Side-chain swaps in an antibody Fv against UniProt O58714

The target is the protein with UniProt accession O58714, or possibly one domain of it: MRVDLNSDLGESFGRYKLGLDEEVMKYITSANVACGWHAGDPLVMRKTVRLAKENDVQVGAHPGYPDLMGFGRRYMKLTPEEARNYILYQVGALYAFAKAEGLELQHVKPHGALYNAMVKEEDLARAVIEGILDFDKDLILVTLSNSRVADIAEEMGLKVAHEVFADRAYNPDGTLVPRGRPGAVIEDKEEIAERVISMVKDGGIRAINGEWVDLKVDTICVHGDNPKAVEITSYIRKVLEEEGVKIVPMKEFI

The starting Fv, numbered sequentially along each chain, is: VH: EVQLLESGGGLVQPGGSLRLSCAASGFTFKDYAMSWVRQAPGKGLEWVSSISGRGGRTYYADSVKGRFTISRDNSKNTLYLQMNSLRAEDTAVYYCAKDLRYYPSGYFDYWGQGTTVTVSS VL: QAVLTQPASLSASPGASASLTCTLRSGINVGTYYIYWYQQKPGSPPQYLLRYKSDSDKQQGSGVPSRFSGSKDASANAGILLISGLQSEDEADYYCMIWHSYAWVFGGGTKLTVL

In silico complex, binder last:
């Protein structure tokens, strides 16, 4: 039994510092590096890629809407042509820094509102997948577990890692309860650990209304925003290891 | 081969306490949720309580909330039910049941023989 | 009003089919629930048979013969356990169960007699 641990990193920009990248990098296998549109900038991108290299963490692009002010968490209507080329541009931009450090890209994980919009909008999902395929057909798309996006990507010949969230409540249909709703975010580390174990061992979790949701688990999203988030990430890794789960980069099994 | 062996039943006065144990073998105990289900003489099944594999989640029937406590010791492969403030209606055979999953799922795939609790004056 | 209601008894002939019902109380829609089924023979603990939510979301217990199957009758707001090709060893008590309001709830049970 094996799983990847991924985290969003490289989200600082200019004089603003976001997250505890150096600390969380010790516990993850895949880094989703911001591409300068929702967060990050060229200096942050280069530094984050080098940090991943130093920690033997695989590098992936974390592209989002062009929305620095909203951290890419506000929906933006894109044409398929825009979506395709926004992805190609951002992946290519991060690849430049990866290549400069002697690395290849492992994966692409869309950020924030874009990630969520793809679950609901098939034309958007196809356009994003086309942008990834335009760059490199061997990249892995990280997307919501058992989503229609995952099915579309497989149909189009793109590798997929099914992603789960131990700290987010699920709706019965397998979508995430929107942030800001009561119960949407789980903060207790023991409850998060119970959920992670259920996801990995049972292949699912109970939704917010108590119904069972089947989940395929290739990668688990973990956080490094602040010291508590790093503590929880460290604890998730410890718990998985105690349960005999191999924690390895997704490229080793996808 | 999965085995579940309940113990600790007996005769007790109303208001008294008992602690039931269930010794488990033949599977990796910590990987599976466990439950207690009881059956009063000549009556049907009644779910009592469930606990996740690590013990981080517990559930109780309304009829026992505040009086019964489910727990487990994974180093001893043992499930417990602490029963306080016992009432005549708690008289039953108490079964230990193994879940098919880590989190309580209702797939009680293996059951013990049961232990009898009698609450009477 | 009980959450689940089952007939107290049912009789059927060897080789015939038996249809055991598990009716949910008014206000609870059978369509959204997994219905779990257990068999209990005299002097023995219960045994898991199967669960049913829909034809695309069901699960048979290990070693349970395919002649046991689940379904639902939406108009009666009921889960159904169908036992085809009845054999004498099918004579037992049968319980349905659901997860409702953070609790597992059993029905009262049906004694199946095979004559």
């Amino acid at each position: 039994m094996r799983v990847d641990l991924n985290s969003d990193l490289g989200e600082s920009f200019g004089r603003y510092k976001l997250g505890l990248d150096e600390e969380v990098m010790k516990y993850i296998t895949s880094a989703n590096v911001a591409c300068g549109w929702h967060a990050g900038d060229p200096l942050v991108m280069r530094k984050t890629v080098r940090l991943a290299k130093e920690n033997d963490v695989q590098v992936g692009a974390h592209p989002g809407y062009p929305d620095l002010m909203g951290f890419g968490r506000r929906y933006m209507k894109l044409t398929p042509e825009e979506a395709r080329n926004y992805i190609l541009y951002q992946v290519g931009a991060l690849y430049a820094f990866a290549k400069a450090e002697g690395l290849e890209l492992q994966h692409v994980k869309p950020h924030g509102a874009l990630y969520n919009a793809m679950v609901k909008e098939e034309d958007l999902a196809r356009a994003v997948i086309e942008g990834i395929l335009d760059f490199d057909k061997d990249l892995i798309l990280v997307t919501l577990s058992n989503s229609r996006v995952a099915d579309i990507a497989e149909e189009m010949g793109l590798k997929v890692a099914h992603e789960v969230f131990a700290d987010r409540a699920y709706n019965p249909d397998g979508t995430l309860v929107p942030r800001g709703r009561p119960g949407a975010v789980i903060e207790d580390k023991e409850e998060i650990a119970e959920r992670v174990i259920s996801m990995v061992k049972d292949g699912g979790i109970r939704a917010i209304n108590g119904e069972w949701v089947d989940l395929k688990v290739d990668t688990i999203c973990v956080h490094g925003d602040n010291p508590k988030a790093v503590e929880i990430t460290s604890y998730i890794r410890k718990v998985l290891e105690e349960e005999g789960v191999k924690i390895v980069p997704m490229k080793e099994f996808i | 081969e999965v085995q579940l062996l309940e113990s600790g039943g007996g005769l007790v006065q109303p208001g008294g306490s008992l602690r039931l144990s269930c010794a488990a073998s033949g599977f990796t105990f910590k990987d599976y949720a466990m439950s207690w289900v009881r059956q009063a003489p000549g009556k049907g099944l009644e779910w009592v309580s469930s606990i996740s594999g690590r013990g981080g989640r517990t559930y109780y029937a309304d009829s026992v909330k505040g009086r019964f406590t489910i727990s487990r010791d994974n180093s001893k492969n043992t499930l417990y039910l602490q029963m306080n403030s016992l009432r005549a209606e708690d008289t039953a055979v108490y079964y230990c049941a193994k879940d098919l999953r880590y989190y309580p799922s209702g797939y009680f795939d293996y059951w013990g023989q049961g232990t009898t609790v009698t609450v009477s004056s | 009003q009980a959450v689940l209601t089952q007939p107290a008894s049912l009789s059927a002939s060897p080789g015939a089919s038996a249809s055991l019902t598990c009716t949910l109380r008014s206000g609870i829609n059978v369509g959204t629930y997994y219905i779990y089924w257990y068999q209990q023979k005299p002097g023995s603990p219960p045994q898991y048979l199967l669960r049913y939510k829909s034809d695309s979301d069901k699960q048979q217990g290990s070693g349970v013969p395919s002649r046991f199957s689940g379904s639902k009758d939406a108009s009666a707001n009921a889960g159904i356990l169908l036992i085809s090709g009845l054999q004498s060893e099918d004579e037992a008590d049968y319980y349905c169960m659901i997860w409702h309001s953070y609790a597992w709830v059993f029905g009262g049970g049906t004694k199946l007699t095979v004559l």

Every structure and outcome here is a computed prediction, not a laboratory measurement.

The first variant combines heavy-chain Lys30Asn and Tyr103Asn with light-chain Trp99Glu, and it scores far below the starting design. Originally, Lys30 forms a salt bridge with target Glu243, Tyr103 lies against target Ser198 and Arg206, and Trp99 also rests on Arg206. The variant cannot be placed reliably on the target, so its contacts are unknown. Losing two aromatic rings around one arginine may be costly, but no swap is isolated. The starting design remains the parent sequence, on which the next swaps are made.

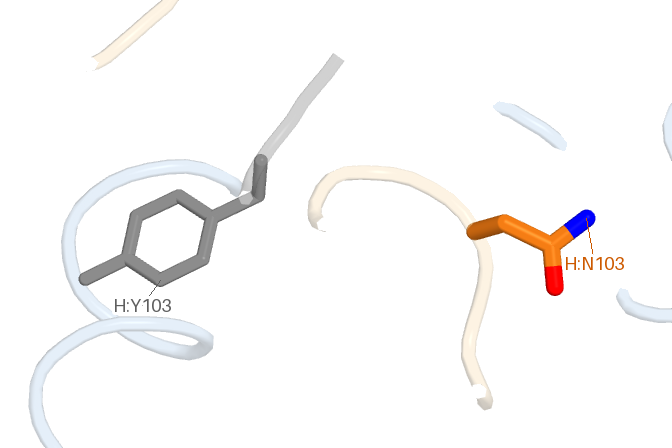
Heavy-chain Tyr103Asn, with the old binder overlaid on the new pose, has the old side chain in gray and the new in orange; target residues, blue in close-ups, are too distant to draw here. These views use one predicted model apiece and draw its polar contacts as dashes; some don't hold up in repeat predictions, and the text doesn't count them.

With heavy-chain Asp31Tyr and Ser105Trp, predicted binding is far weaker. Asp31 pairs with target Lys201 in the parent sequence, and Ser105 just grazes target Arg206. Again no reliable pose emerges. Tyrosine cannot keep the salt bridge, and tryptophan may be too bulky for the serine's place. Both are dropped.

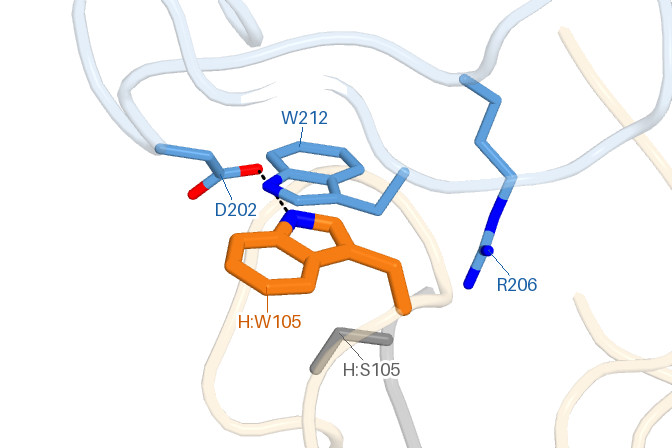
Heavy-chain Ser105Trp is shown with target Asp202, Arg206 and Trp212.

Heavy-chain Lys30Ser and Arg57Lys, together with light-chain Tyr34Glu, are predicted to improve binding. Ser30 gives up the salt bridge to target Glu243 but also removes a positive charge near target Lys201. Lys57 only brushes target Glu194, where arginine packed, and position 34 stays in marginal contact with target Trp212. Relief of repulsion may outweigh the lost contacts, though the credit cannot be divided. All three swaps enter the parent sequence.

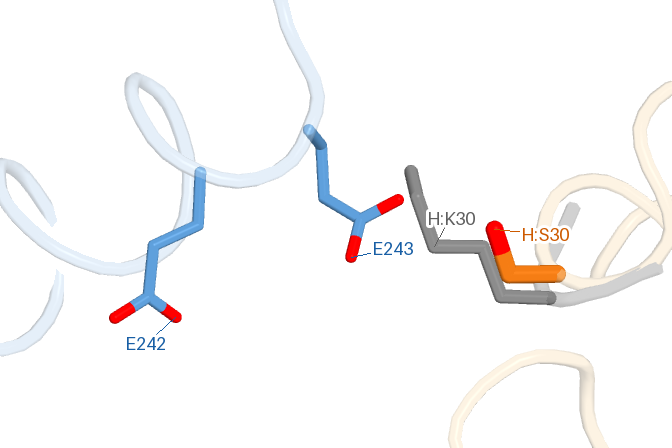
Heavy-chain Lys30Ser is shown with target Glu242 and Glu243.

Pairing heavy-chain Tyr107Asp with the light-chain reversal Glu34Tyr leaves predicted binding about the same. Position 107 has no stable target contact with either side chain, and position 34 still grazes target Trp212. Unless the two swaps cancel, Glu34 probably contributes little to the preceding gain. Neither is kept.

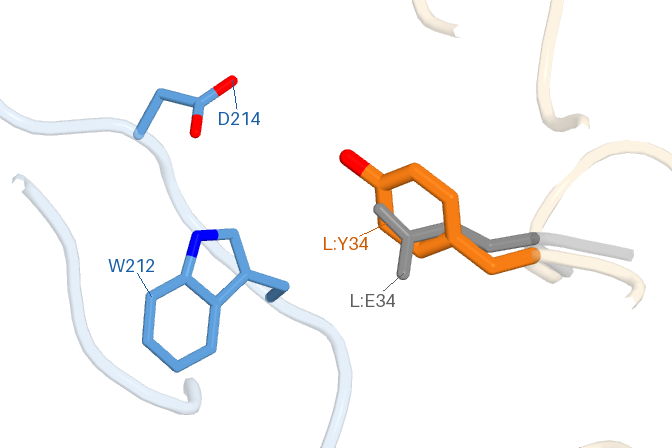
Light-chain Glu34Tyr is shown with target Trp212 and Asp214.

Heavy-chain Ser35His, in CDR-H1, scores above the parent sequence and is carried forward. Neither residue steadily touches the target. Elsewhere, light-chain Asp57 no longer sits near the like-charged target Asp214, but heavy-chain Pro104 loses its backbone hydrogen bond to target Arg206, and light-chain Trp99 loses packing against target Gly210. These mixed changes do not clearly explain the gain, which may be an indirect effect on loop position.

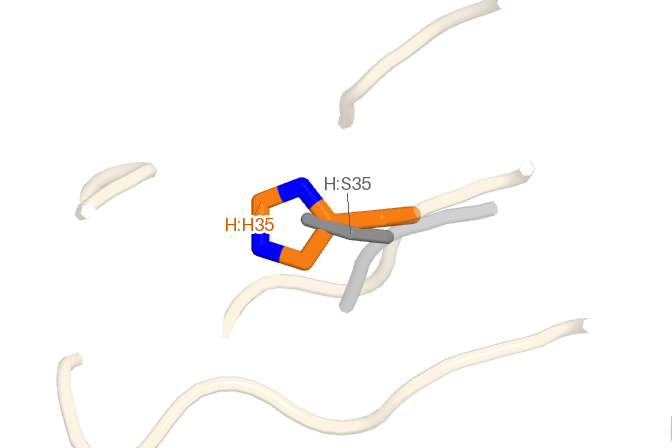
Heavy-chain Ser35His is shown with no target residue near enough to draw.

Light-chain Ser101Asp and Tyr102Ser, both in CDR-L3, are expected to help, and they join the parent sequence. The loop gains a negative charge and sheds a ring, but neither position holds a target contact before or after, so the contacts offer no explanation.

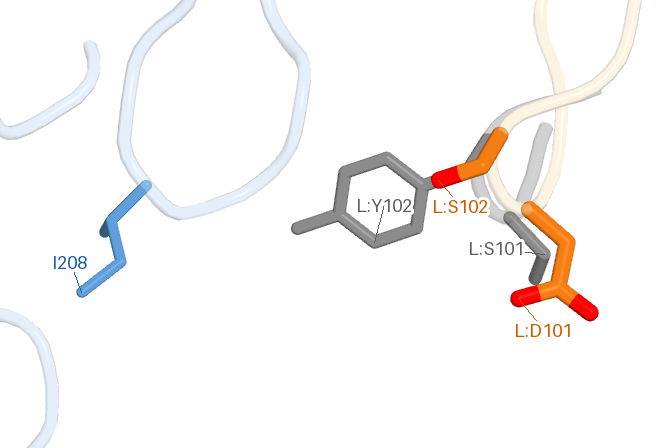
Light-chain Ser101Asp and Tyr102Ser are shown with target Ile208.

In the same loop, light-chain Ser102Asn with Ala103Ser scores about level with the parent sequence. Neither the old residues nor their slightly larger polar replacements engage the target consistently, and the pair is set aside.

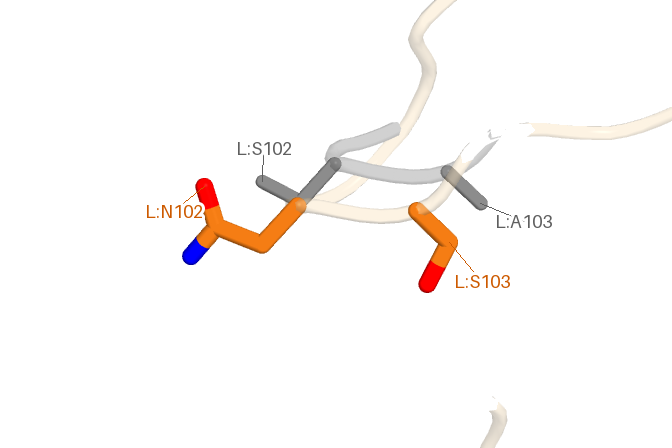
Light-chain Ser102Asn and Ala103Ser are shown with no target residue in drawing range.

Heavy-chain Ala33Gly and Ser50Ala are predicted to impair binding and are discarded. Direct contacts do not account for this, since neither position has a lasting one in either form. Glycine may loosen CDR-H1, or the serine hydroxyl may support CDR-H2.

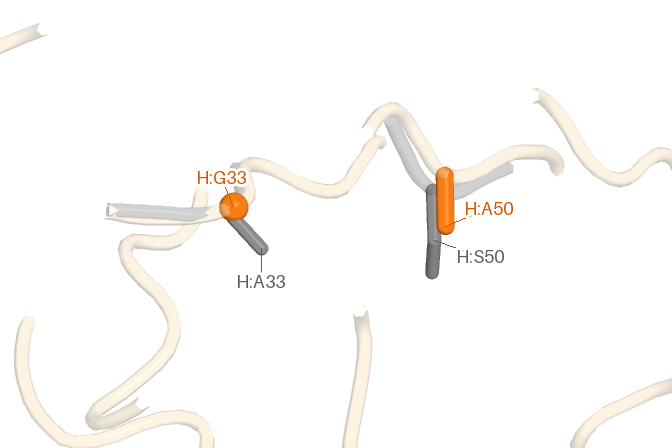
Heavy-chain Ala33Gly and Ser50Ala are shown with no target residue close enough to include.

With heavy-chain Ser30Asn and light-chain Ser102Asn, predicted binding is essentially unchanged. Ser30 only skims target Lys201 and Glu243, whereas Asn30 hydrogen-bonds to Glu243, and heavy-chain Tyr102 gains packing against target Ser198. Light-chain position 102 remains unengaged. The new hydrogen bond may do little more than replace one to water. The parent sequence stands.

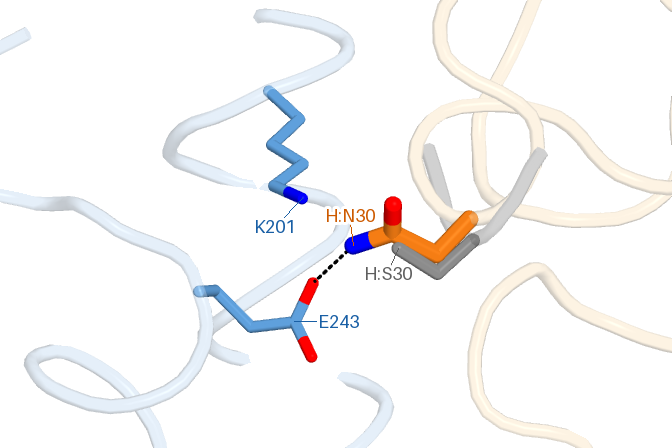
Heavy-chain Ser30Asn is shown with target Lys201 and Glu243.

Light-chain Trp99Ser scores slightly above the parent sequence and is adopted. Where tryptophan lay against target Arg206, serine hydrogen-bonds to that arginine and to the backbone of target Gly210. Heavy-chain Tyr103 now packs against Arg206. Target Glu211 loses its salt bridge to light-chain Lys53 but gains a hydrogen bond from light-chain Thr32 and packing from light-chain Tyr33. The smaller side chain seems to let neighboring loops settle differently, a trade that fits the modest gain.

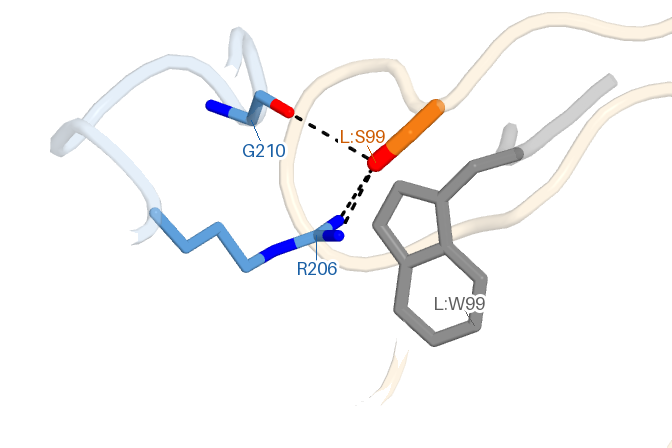
Light-chain Trp99Ser is shown with target Arg206 and Gly210.

Heavy-chain Ser52Thr with light-chain Ser99Trp makes no appreciable difference to predicted binding. Thr52 keeps the hydrogen bond to target Glu194 and, with its extra methyl group, also packs against it. Trp99 exchanges the serine's hydrogen bonds for packing, and target Glu211 returns to light-chain Lys53. Small opposing effects may balance, and neither swap is retained.

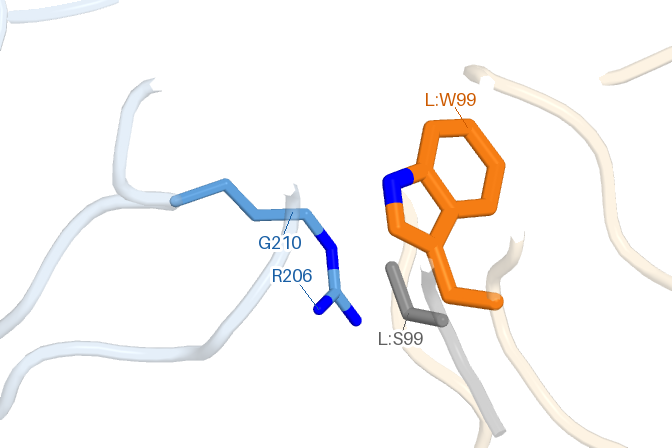
Light-chain Ser99Trp is shown with target Arg206 and Gly210.

Light-chain Ser99Trp with His100Pro is expected to hurt, and the pair is dropped. Position 99 again loses its hydrogen bonds, while proline gives up the histidine's faint contact with target Arg206 and Asn209. A new salt bridge from light-chain Glu34 to Arg206 apparently does not compensate. Since the choice at position 99 matters only slightly by itself, proline's constraint on the CDR-L3 backbone plausibly adds to the loss.

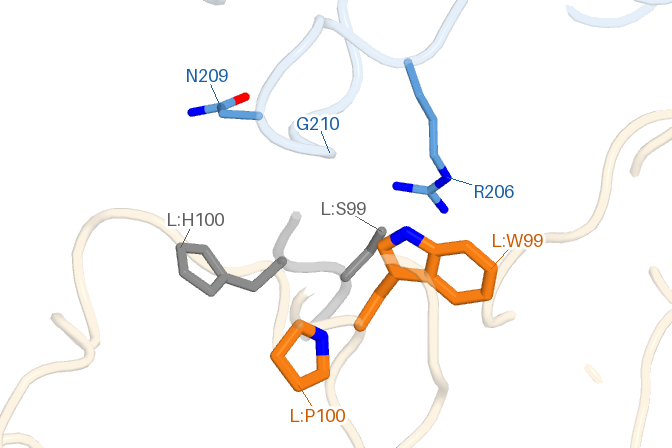
Light-chain Ser99Trp and His100Pro are shown with target Arg206, Asn209 and Gly210.

A variant carrying light-chain Ser99Trp, Asp101Ser and Ser102Glu scores about the same as the parent sequence, which stays in place. In the parent sequence, the backbone of Asp101 by now hydrogen-bonds to target Arg206 and to the backbone of target Asn209. The variant loses these bonds, those of Ser99, and the light touch of Ser102 on Arg206. Trp99 packing and the restored light-chain Lys53 salt bridge may compensate, but the contacts do not fully explain the tie.

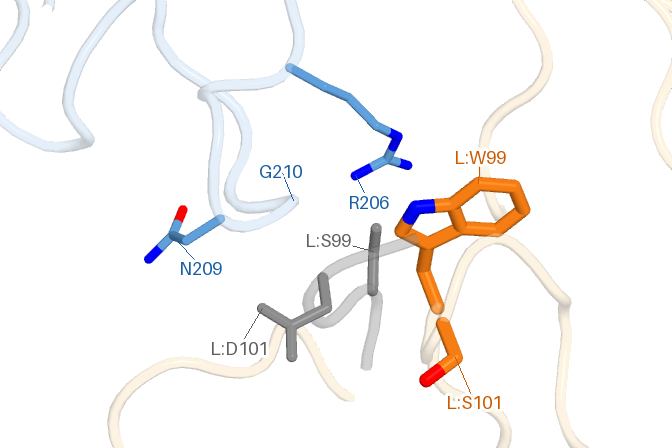
Light-chain Ser99Trp and Asp101Ser are shown with target Arg206, Asn209 and Gly210.

When heavy-chain Ser50Ala and Ser52Thr accompany light-chain Ser99Trp, predicted binding is weaker. Thr52 keeps the bond to target Glu194, Trp99 scarcely reaches the two target residues that serine bonded, and position 50 still has no stable target contact. The same variant without Ser50Ala was neutral, which points to that swap and suggests a supporting role for the hydroxyl within the antibody. None of the three is kept.

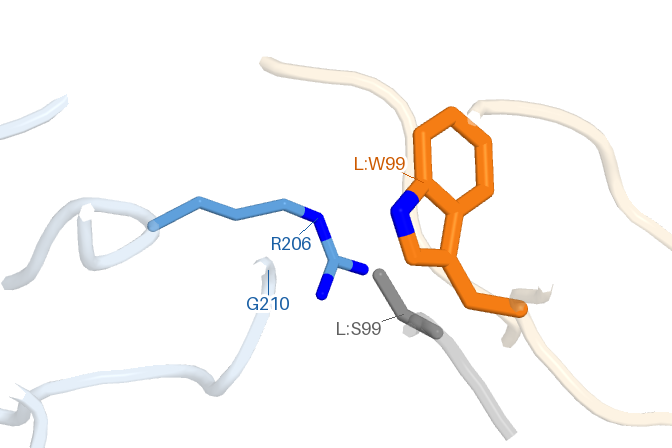
Target Arg206 and Gly210 are drawn beside light-chain Ser99Trp.

Heavy-chain Phe108Met and Tyr110Val, with light-chain Ser99Trp, leave predicted binding roughly where it was. The two CDR-H3 positions make no persistent target contact before or after, which may be why their rings can be spared. Trp99 once more replaces hydrogen bonds with packing against target Arg206. The parent sequence is unchanged.

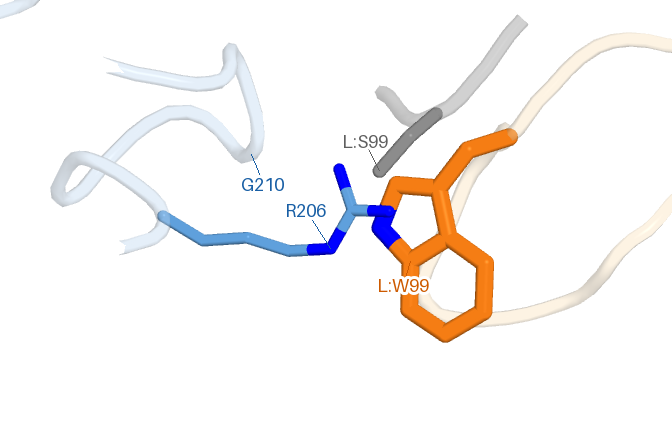
Light-chain Ser99Trp appears with target Arg206 and Gly210.

Light-chain Asp101Tyr is predicted to improve binding slightly and is carried forward. The backbone hydrogen bonds to target Arg206 and Asn209 survive, and tyrosine adds packing against Asn209. Elsewhere, heavy-chain Lys57 comes to rest on target Glu191. The gain probably reflects added contact surface, and a negative charge appears unnecessary at position 101.

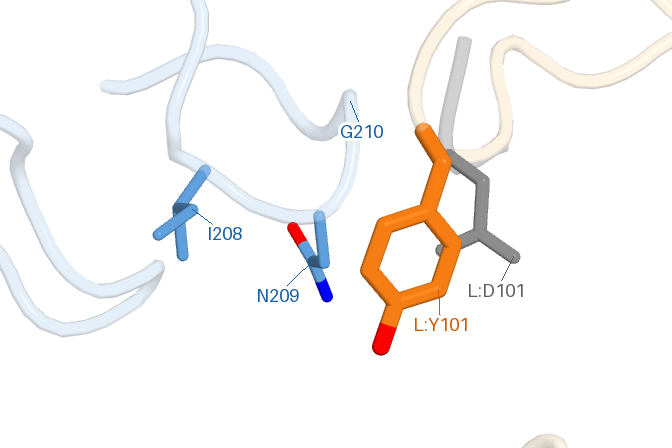
Light-chain Asp101Tyr is shown with target Ile208, Asn209 and Gly210.

Heavy-chain Arg101His with light-chain Tyr33Leu scores far below the parent sequence and is discarded. Histidine still lies against target Asp202 and Trp212, but it is shorter and mostly neutral, so it may complement the aspartate less well. Leu33 keeps the packing against target Glu211 but loses the backbone hydrogen bond to it. Heavy-chain Tyr102 and Tyr103 also lose packing against target Lys201 and Trp212, respectively. CDR-H3 may be less well seated, though either swap could be responsible.

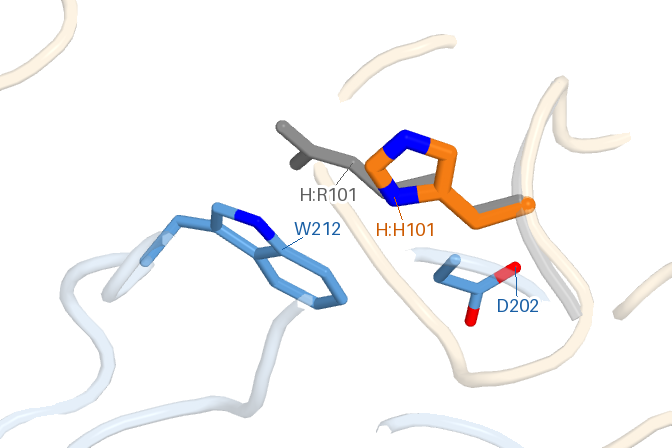
Heavy-chain Arg101His is shown with target Asp202 and Trp212.

The best design overall carries heavy-chain Lys30Ser, Ser35His and Arg57Lys with light-chain Tyr34Glu, Trp99Ser, Ser101Tyr and Tyr102Ser. It scores far above the starting design, and its interface is predicted with confidence. Its sequence is: VH: EVQLLESGGGLVQPGGSLRLSCAASGFTFSDYAMHWVRQAPGKGLEWVSSISGRGGKTYYADSVKGRFTISRDNSKNTLYLQMNSLRAEDTAVYYCAKDLRYYPSGYFDYWGQGTTVTVSS VL: QAVLTQPASLSASPGASASLTCTLRSGINVGTYEIYWYQQKPGSPPQYLLRYKSDSDKQQGSGVPSRFSGSKDASANAGILLISGLQSEDEADYYCMISHYSAWVFGGGTKLTVL

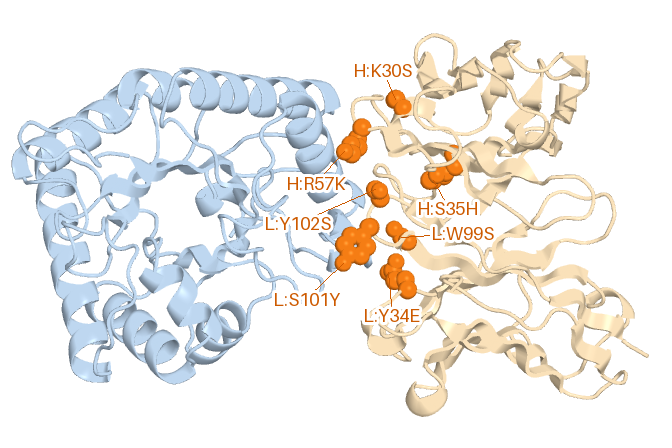
The final complex has the target in pale blue and the binder in pale orange, with side chains that differ from the start as orange spheres.

The predictions favor a binder with an arginine and two aromatic rings in CDR-H3. Heavy-chain Arg101 lies on target Asp202 and Trp212, while heavy-chain Tyr102 and Tyr103 cover the target helix from Glu194 to Lys201 and hydrogen-bond to Asp202 through their backbones. Around them, a small hydroxyl side chain at heavy-chain position 52 bonds to target Glu194. Complementary charges complete this side: heavy-chain Asp31 meets target Lys201, heavy-chain Arg54 meets target Glu242 and Glu243, and heavy-chain Lys57 meets target Glu191. Most of these roles are read from the modelled structure and are not tested singly.

Along the target stretch from Arg206 to Glu211, the predictions slightly prefer a small hydrogen-bonding serine at light-chain position 99 and a tyrosine at 101, with light-chain Thr32 and Tyr33 holding Glu211. Away from direct contact, they favor heavy-chain His35 and Ser50. They disfavor combinations that put proline at light-chain position 100, strip the rings around target Arg206, replace heavy-chain Asp31 and Ser105 with bulky aromatics, or give up heavy-chain Arg101 together with light-chain Tyr33.